A phenylalanine on a helix of the target lay at the heart of this site, surrounded by side chains from a nanobody's framework and loops. The target was a bacterial polymerase beta nucleotidyltransferase domain-containing protein. None of the binders here was made or tested; their structures and binding effects were all predicted.

The target sequence: MIDLIADNKEKLTKLCEKYDIQSMYVFGSASTDQLYESSDVDILISFKEIPIERYTDNYFLLHEELERLFGRKVDLITERSLTNPYFIRSVEKTKQLLYAA

The starting nanobody: EVQLVESGGGLVQPGGSLTLSCAASGFSISNSESAWYRQAPGKKRELVAGIMSGGFTSYMDSVKGRFTISRDNAKNSVYLQMNSLRAEDTAVYYCATEYRSLSYSGYERTRALWGQGTLVTVSS

Computed backbone of the complex, before any changes:
Amino acid sequence: MIDLIADNKEKLTKLCEKYDIQSMYVFGSASTDQLYESSDVDILISFKEIPIERYTDNYFLLHEELERLFGRKVDLITERSLTNPYFIRSVEKTKQLLYAA
Amino acid sequence: EVQLVESGGGLVQPGGSLTLSCAASGFSISNSESAWYRQAPGKKRELVAGIMSGGFTSYMDSVKGRFTISRDNAKNSVYLQMNSLRAEDTAVYYCATEYRSLSYSGYERTRALWGQGTLVTVSS
């Protein structure tokens, strides 16, 4: 996972700029040495302040482009949607910063 | 199995109406963001309309006042009512929905699902 991300860092930065990302993290098994080649990638994002009509487009198109970039399934989770305290703890234990505006 | 199935496309005269349906199975759309996209020949896919989990809607400028997106939680479906159709509305229309699930351990999975598309042809 770390090598996959490092190999695609420039492209990932361009996507974050294109889709108005404030921050992006990887978490879970993808943020550790426990990655299998077919493992899903878990991504946590927050968007900059943007008009509501751009929010929808940015989420769906970014998700598609991330799957294309990594060549595998991506779970794309927003910080605003985190409400489960057990899941939050799991994310905090493993999250690693990929991009900050 | 989780999937989205679009239906309701077809051939229609300018000024006519169609209703597109997007039926979700294997998960609930009630707390999910959903959208309709379209792709005309030789053009990039574009957002037509969106509906947020709270029910707020948005539309691209060229369809505002003519198209209406809605969600029916009881039927687990999203709809696009298209009125006053024009030749420029000819495209393959795709439904997209946020898929959210929780595992028994509380791990959340969230990703976008896309349908296969339904063709709308507005003949002039």
């Amino acid at each position: 996972m770390i090598d996959l991300i490092a190999d695609n860092k420039e492209k990932l930065t361009k996507l974050c700029e294109k889709y108005d990302i404030q921050s992006m993290y990887v978490f879970g098994s993808a943020s550790t040495d426990q990655l299998y080649e077919s493992s899903d990638v878990d991504i946590l994002i927050s968007f900059k302040e943007i008009p509501i009509e751009r929010y929808t487009d940015n989420y769906f198109l970014l998700h598609e482009e991330l799957e294309r970039l990594f060549g595998r399934k991506v779970d794309l989770i927003t910080e605003r949607s985190l409400t489960n305290p057990y899941f939050i703890r799991s994310v905090e234990k493993t999250k690693q910063l990929l991009y900050a505006a | 199995e989780v999937q989205l199935v679009e239906s309701g496309g077809g051939l229609v005269q300018p000024g006519g109406s169609l209703t597109l349906s997007c039926a979700a199975s294997g998960f609930s759309i009630s707390n999910s963001e959903s959208a309709w996209y379209r792709q005309a020949p030789g053009k990039k896919r574009e957002l037509v309309a969106g509906i947020m989990s709270g029910g707020f809607t948005s539309y691209m400028d060229s369809v505002k006042g003519r198209f209406t997106i809605s969600r029916d939680n009881a039927k687990n479906s999203v709809y696009l009512q298209m009125n006053s159709l024009r030749a420029e509305d000819t495209a393959v229309y795709y439904c997209a929905t946020e898929y959210r699930s929780l595992s028994y351990s509380g791990y959340e999975r969230t990703r976008a699902l896309w349908g296969q598309g339904t063709l709308v042809t507005v003949s002039s």

Numbering ran sequentially along each chain, without an antibody scheme. That phenylalanine, the target's F60, touched the binder's A35, Y37, A96, A112 and W114. Each trial made a mutation in the incumbent, the best design so far, and only improvements were carried forward.

## Trial 1: R111Y

We begin with R111Y, in the binder's CDR3. The arginine formed salt bridges with the target's D40 and D75 and leaned on H63. Compared with the incumbent, the mutant showed a large predicted loss of affinity. It could not be placed reliably on the target, perhaps because tyrosine offered those aspartates no positive charge.

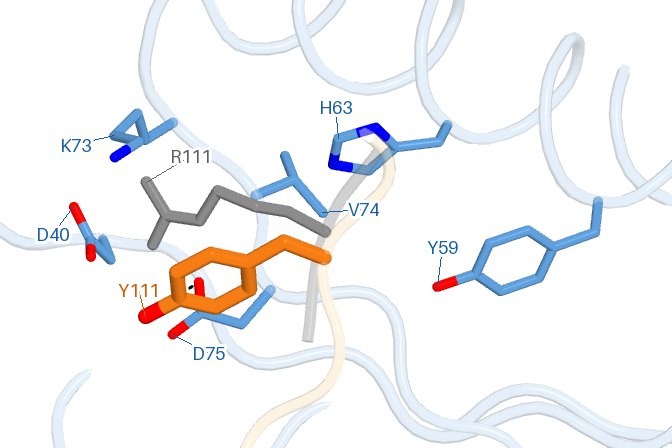
R111Y, with the old side chain gray, the new one orange and target residues, including D40, H63 and D75, blue. Dashes in these pictures mark polar contacts in a single prediction; the description keeps to bonds found in a majority of the models.

## Trial 2: R109K

R109K changed another CDR3 arginine paired with the target's D40 and D75. Modeling suggested that the binder roughly retained its affinity. Lysine touched D75 without the salt bridges, while the binder's Y107 and R111 gained contact with the target's S90 and K73, respectively. Keeping the charge may have sufficed.

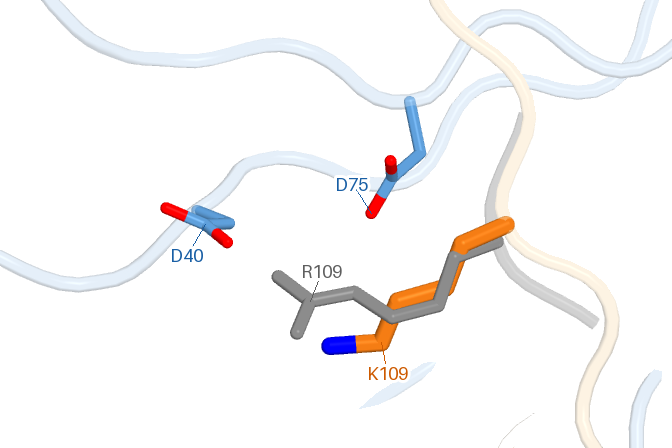
R109K beside the target's D40 and D75.

## Trial 3: R111N

R111N put a small amide in place of the arginine that met the target's D40, D75 and H63. The change sharply decreased predicted affinity. No dependable binding arrangement emerged; asparagine presumably lacked the reach and charge to engage the aspartates.

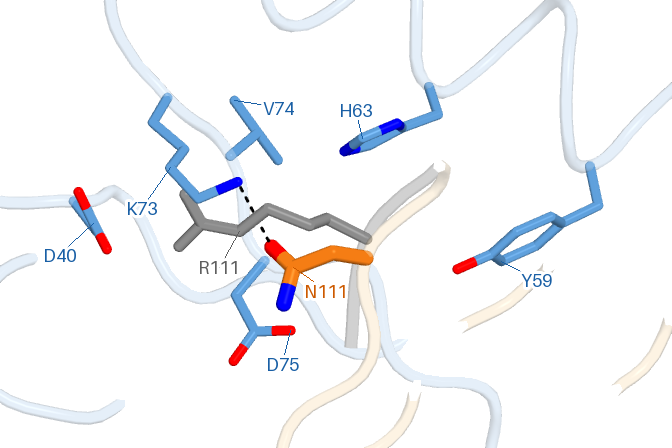
R111N with the target's D40, H63 and D75.

## Trial 4: T110Y

T110Y enlarged a CDR3 residue that touched the target's L76 and shared a backbone hydrogen bond with it. When introduced, it had essentially no effect on predicted binding. Tyrosine kept that bond, added one from its backbone to the target's D75 and rested against I77. This position probably worked mainly through its backbone.

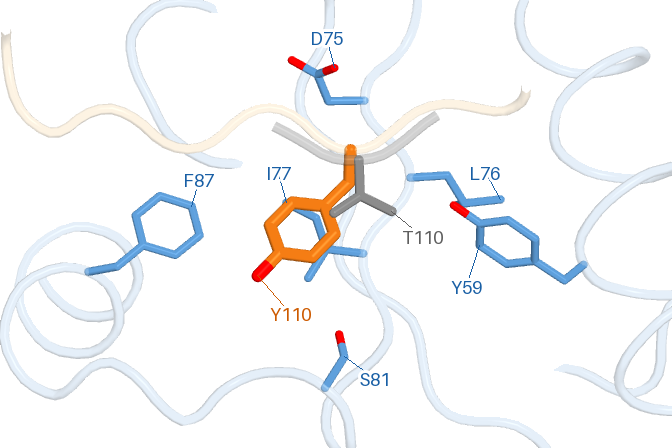
T110Y alongside the target's D75, L76 and I77.

## Trial 5: A112N

A112N replaced the CDR3 alanine lying against the target's F60 and H63. It was expected to weaken binding. There was no trustworthy complex to inspect, but a larger, polar side chain may have fitted poorly against those rings.

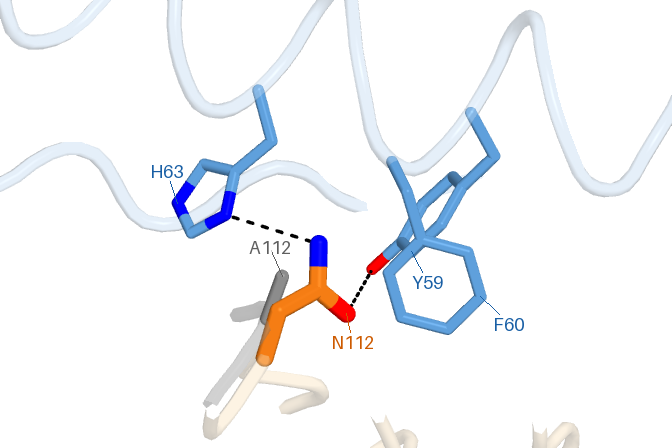
A112N with the target's Y59, F60 and H63.

## Trial 6: N31D

N31D added a negative charge in CDR1, where the asparagine had no consistent target contact. Relative to the incumbent, predicted affinity was about unchanged. Aspartate found no lasting partner either, suggesting that the position lay outside the interface.

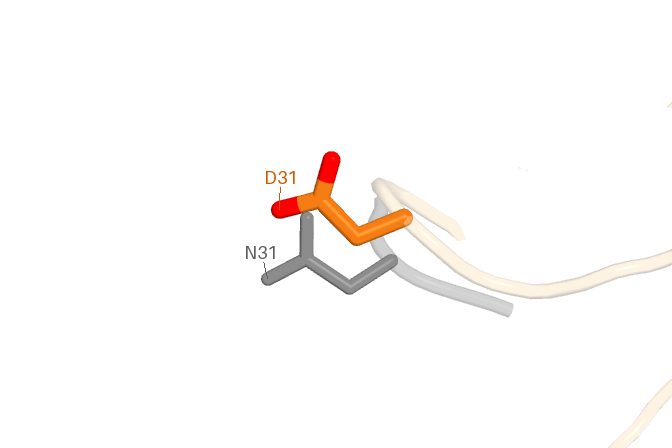
N31D, with no target residue close enough to draw.

## Trial 7: R111H

R111H swapped histidine for the arginine engaging the target's D40, D75 and H63. Modeling suggested that the binder lost much of its affinity. Its placement became uncertain, and histidine, shorter and mostly neutral, probably could not sustain the salt bridges.

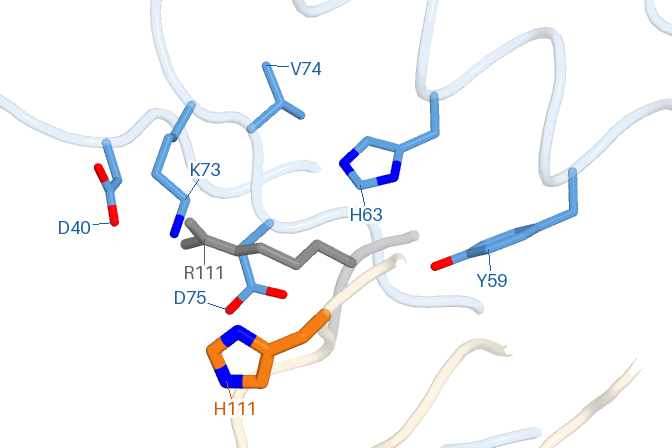
R111H near the target's D40, H63 and D75.

## Trial 8: F56E

Over in CDR2, F56E replaced a phenylalanine that only grazed the target's I52. The change increased predicted affinity, and this variant became the incumbent. Glutamate settled against I52, and the binder's R111 gained contact with the target's K73. One possible explanation was that glutamate's methylenes served the isoleucine while its carboxylate suited water better than an underused aromatic ring had.

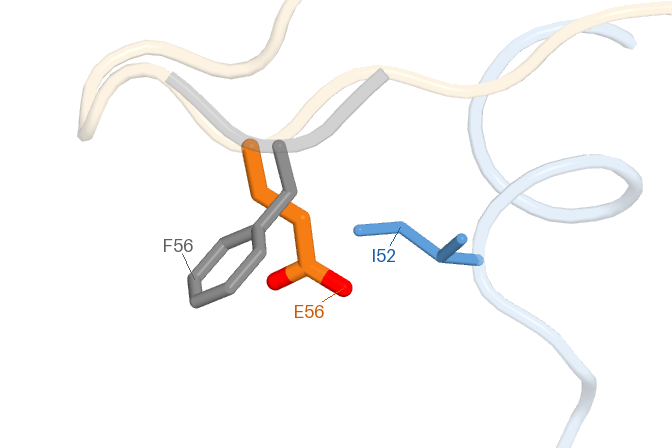
F56E beside the target's I52.

## Trial 9: R111Y

With F56E in place, R111Y removed an arginine that bridged to the target's D40 and D75 and touched H63 and the like-charged K73. The mutation severely impaired predicted binding. No reliable complex emerged, so any relief from repulsion by K73 apparently mattered less than pairing with the aspartates.

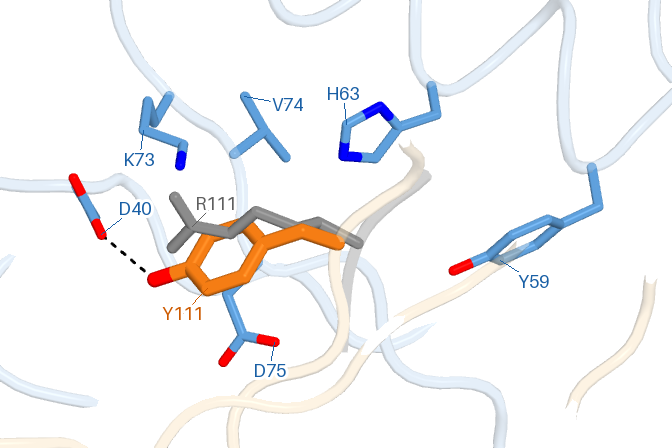
R111Y among the target's D40, H63, K73 and D75.

## Trial 10: R109K

R109K now replaced an arginine that formed a salt bridge with the target's D40 and touched D75. It was expected to leave binding about as it was. Lysine bridged to both aspartates, suggesting that either positive side chain could serve.

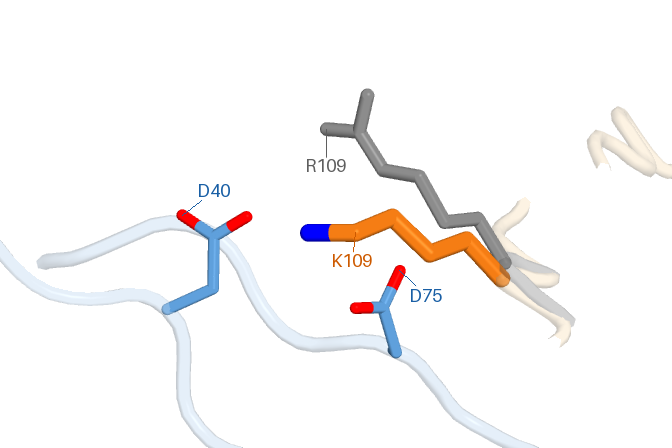
R109K with the target's D40 and D75.

## Trial 11: S34R

S34R changed a CDR1 serine that just brushed the target's F60. Against the incumbent, the mutant showed a predicted loss of affinity. Arginine found no steady partner, and although the binder's E98 gained contact with the target's Y59, the binder's E33 lost its hydrogen bond and packing with the target's T56. The long side chain may have disturbed its own loop.

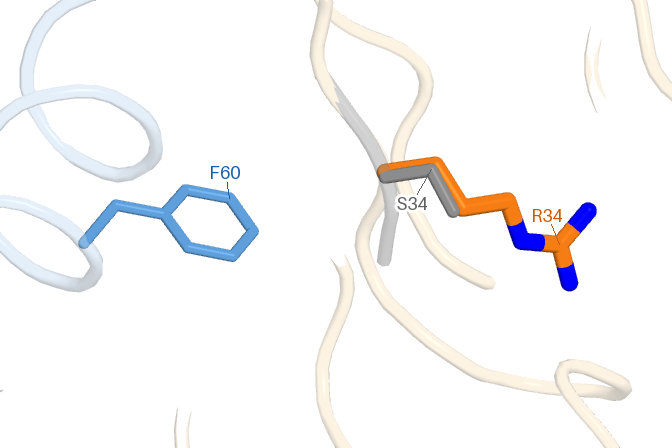
S34R near the target's F60.

## Trial 12: E98M

E98M replaced a CDR3 glutamate in marginal contact with the target's Y59 and F60. Modeling suggested that the binder gained affinity, and E98M joined F56E in the incumbent. Methionine nestled against Y59, although the binder's E33 lost its contacts with the target's T56 and F60. A flexible, nonpolar side chain probably suited this aromatic surface better than a carboxylate, which is costly to take out of water.

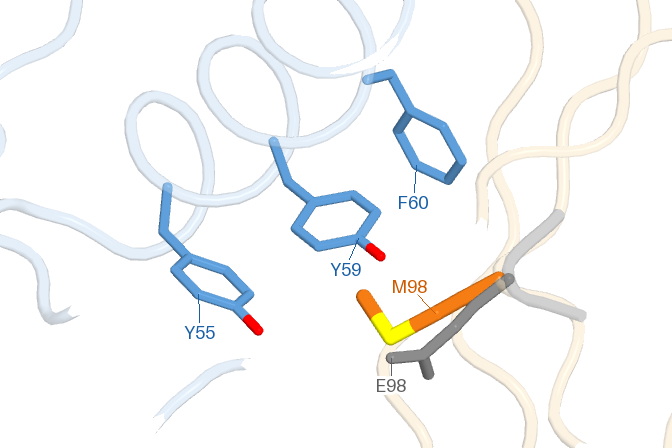
E98M with the target's Y55, Y59 and F60.

## Trial 13: R109K

In this incumbent, R109K replaced an arginine salt-bridged to the target's D40 and D75. The change did not appreciably alter predicted affinity. Lysine kept the bridge to D40 and touched D75, so the exact pairing seemed unimportant.

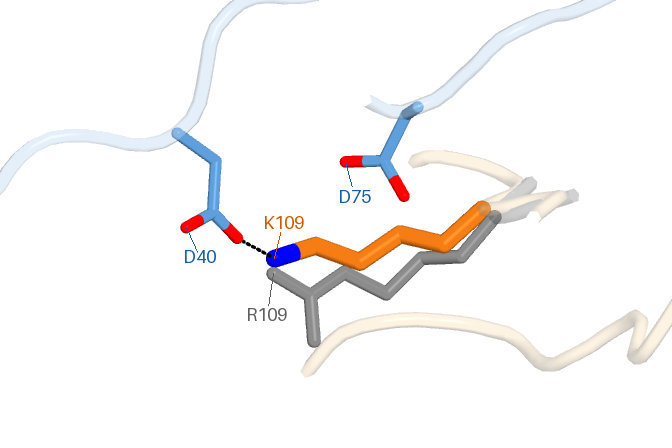
R109K next to the target's D40 and D75.

## Trial 14: R111Y

R111Y was applied to the same incumbent, whose arginine met the target's D40, D75 and H63. It greatly impaired predicted binding. Tyrosine held no consistent contact. The binder's T110 lost its backbone bond to the target's L76, and the binder's A112 and W114 came away from the target's F60. New contacts by the binder's S58 and M98 evidently did not compensate. The arginine seemed to anchor this whole stretch of the binder.

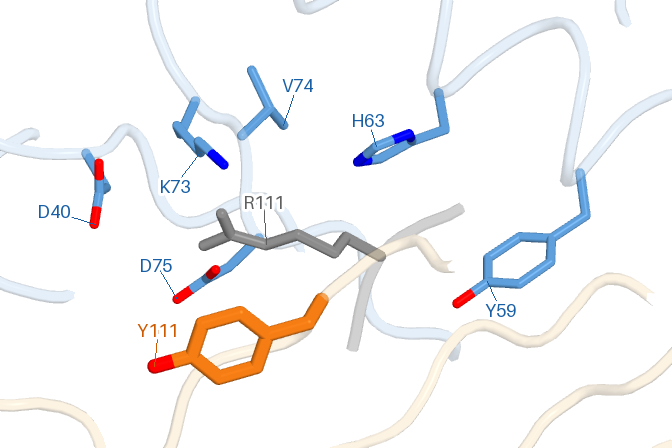
R111Y shown with the target's D40, H63 and D75.

## Trial 15: E33L

Back in CDR1, E33L replaced a glutamate resting against the target's Y55. It was expected to improve binding, and it entered the incumbent alongside F56E and E98M. Leucine lay against the target's T56, Y59 and F60, probably covering that largely aromatic patch without burying a charge.

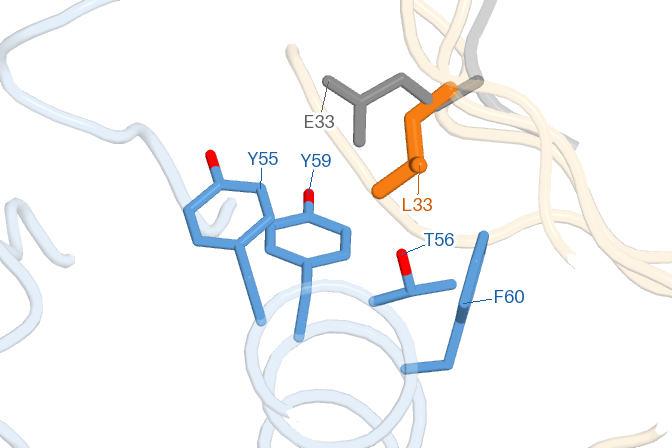
E33L among the target's Y55, T56, Y59 and F60.

## Trial 16: R109K

With E33L present, R109K again changed the arginine paired with the target's D40 and D75. Compared with the incumbent, the mutant showed about the same predicted affinity. Lysine bridged to D40 and lay against D75, consistent with the two cations being interchangeable here.

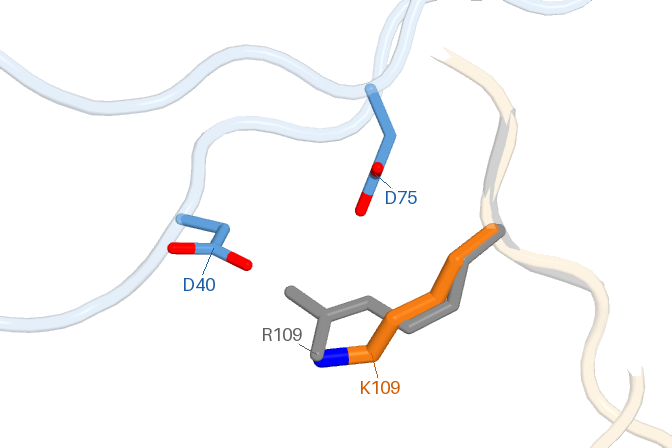
R109K near the target's D40 and D75.

## Trial 17: A112Y

A112Y put an aromatic ring where alanine touched the target's F60 and H63. Modeling suggested a large loss of affinity. Tyrosine reached the target's Y59, H63 and L76, hydrogen-bonding to the L76 backbone, and the binder's M98 and R109 gained contacts too. But the binder's T110 lost its own backbone bond to that leucine, and R111 lost its salt bridge to the target's D75 and contact with H63. The extra bulk probably displaced neighbors whose interactions were worth more.

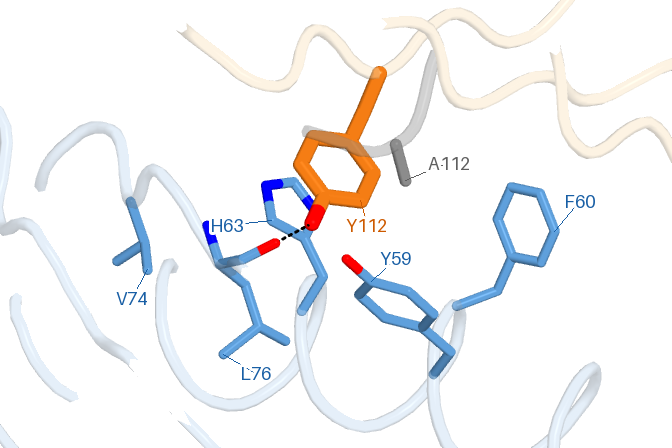
A112Y with the target's Y59, F60, H63 and L76.

## Trial 18: Y107V

Y107V shortened a CDR3 residue that touched the target's F87 and hydrogen-bonded to S90. When introduced, it had no appreciable effect on predicted binding. Valine kept the F87 contact without the hydrogen bond, which therefore seemed to contribute little.

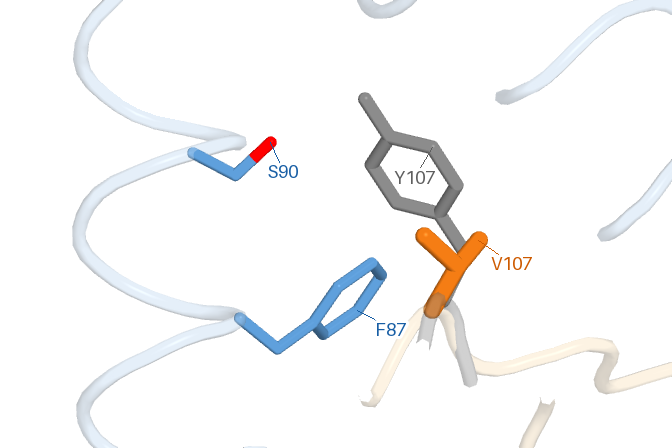
Y107V beside the target's F87 and S90.

## Trial 19: T110R

T110R changed the threonine whose backbone hydrogen-bonded to the target's D75 and L76. It was expected to leave binding much as it was. Arginine preserved those bonds, touched the target's I77 and bonded to the backbone of S81, while the binder's R100 lost its bond to that serine. The exchange may have canceled out.

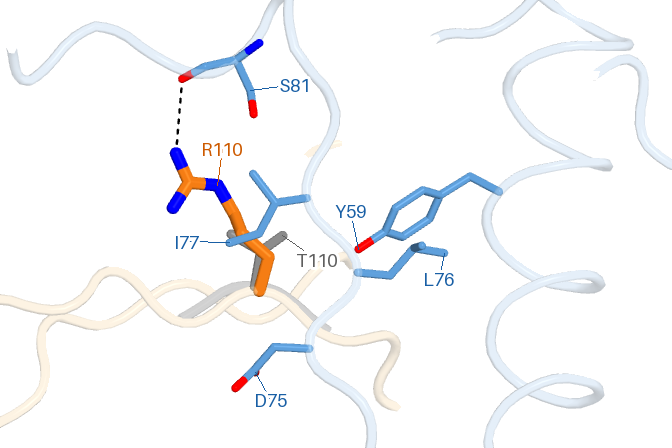
T110R alongside the target's D75, L76, I77 and S81.

## What the predictions favored

The best design carried E33L/F56E/E98M. It was predicted to bind far better than the starting nanobody, and its interface was modeled with confidence.

Its sequence: EVQLVESGGGLVQPGGSLTLSCAASGFSISNSLSAWYRQAPGKKRELVAGIMSGGETSYMDSVKGRFTISRDNAKNSVYLQMNSLRAEDTAVYYCATMYRSLSYSGYERTRALWGQGTLVTVSS

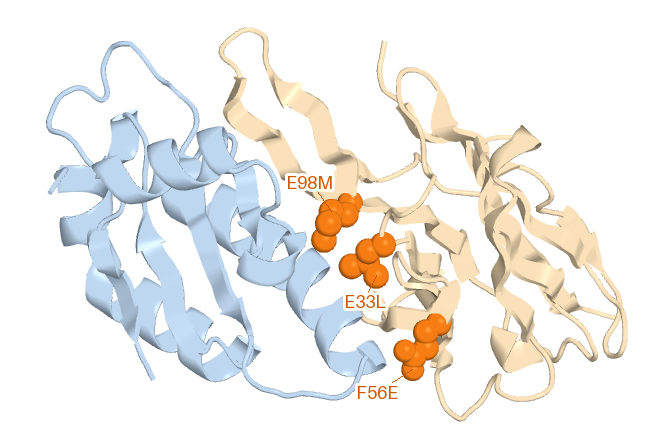
The whole final complex, with the target pale blue, the binder pale orange and the side chains of E33L/F56E/E98M as orange spheres.

So what did this target want? Around its Y59 and F60, the predictions favored nonpolar binder side chains, with leucine at 33 and methionine at 98 each preferred to glutamate. At binder position 56, beside the target's I52, they instead favored glutamate over phenylalanine. The binder's framework also contributed contacts that no trial probed: Y37 and W114 met the target's F60, Y37 hydrogen-bonded to its D57, and R45 paired with its E64.

Facing the target's D40 and D75, the predictions strongly favored arginine at binder position 111, followed by a small alanine at 112, with the backbone of 110 bonded to the target's L76. They allowed more freedom nearby in the binder: arginine or lysine at 109, threonine, tyrosine or arginine at 110, and tyrosine or valine at 107. They disfavored arginine at 34, larger side chains at 112 and any of the tested substitutes for the long, positively charged side chain at 111.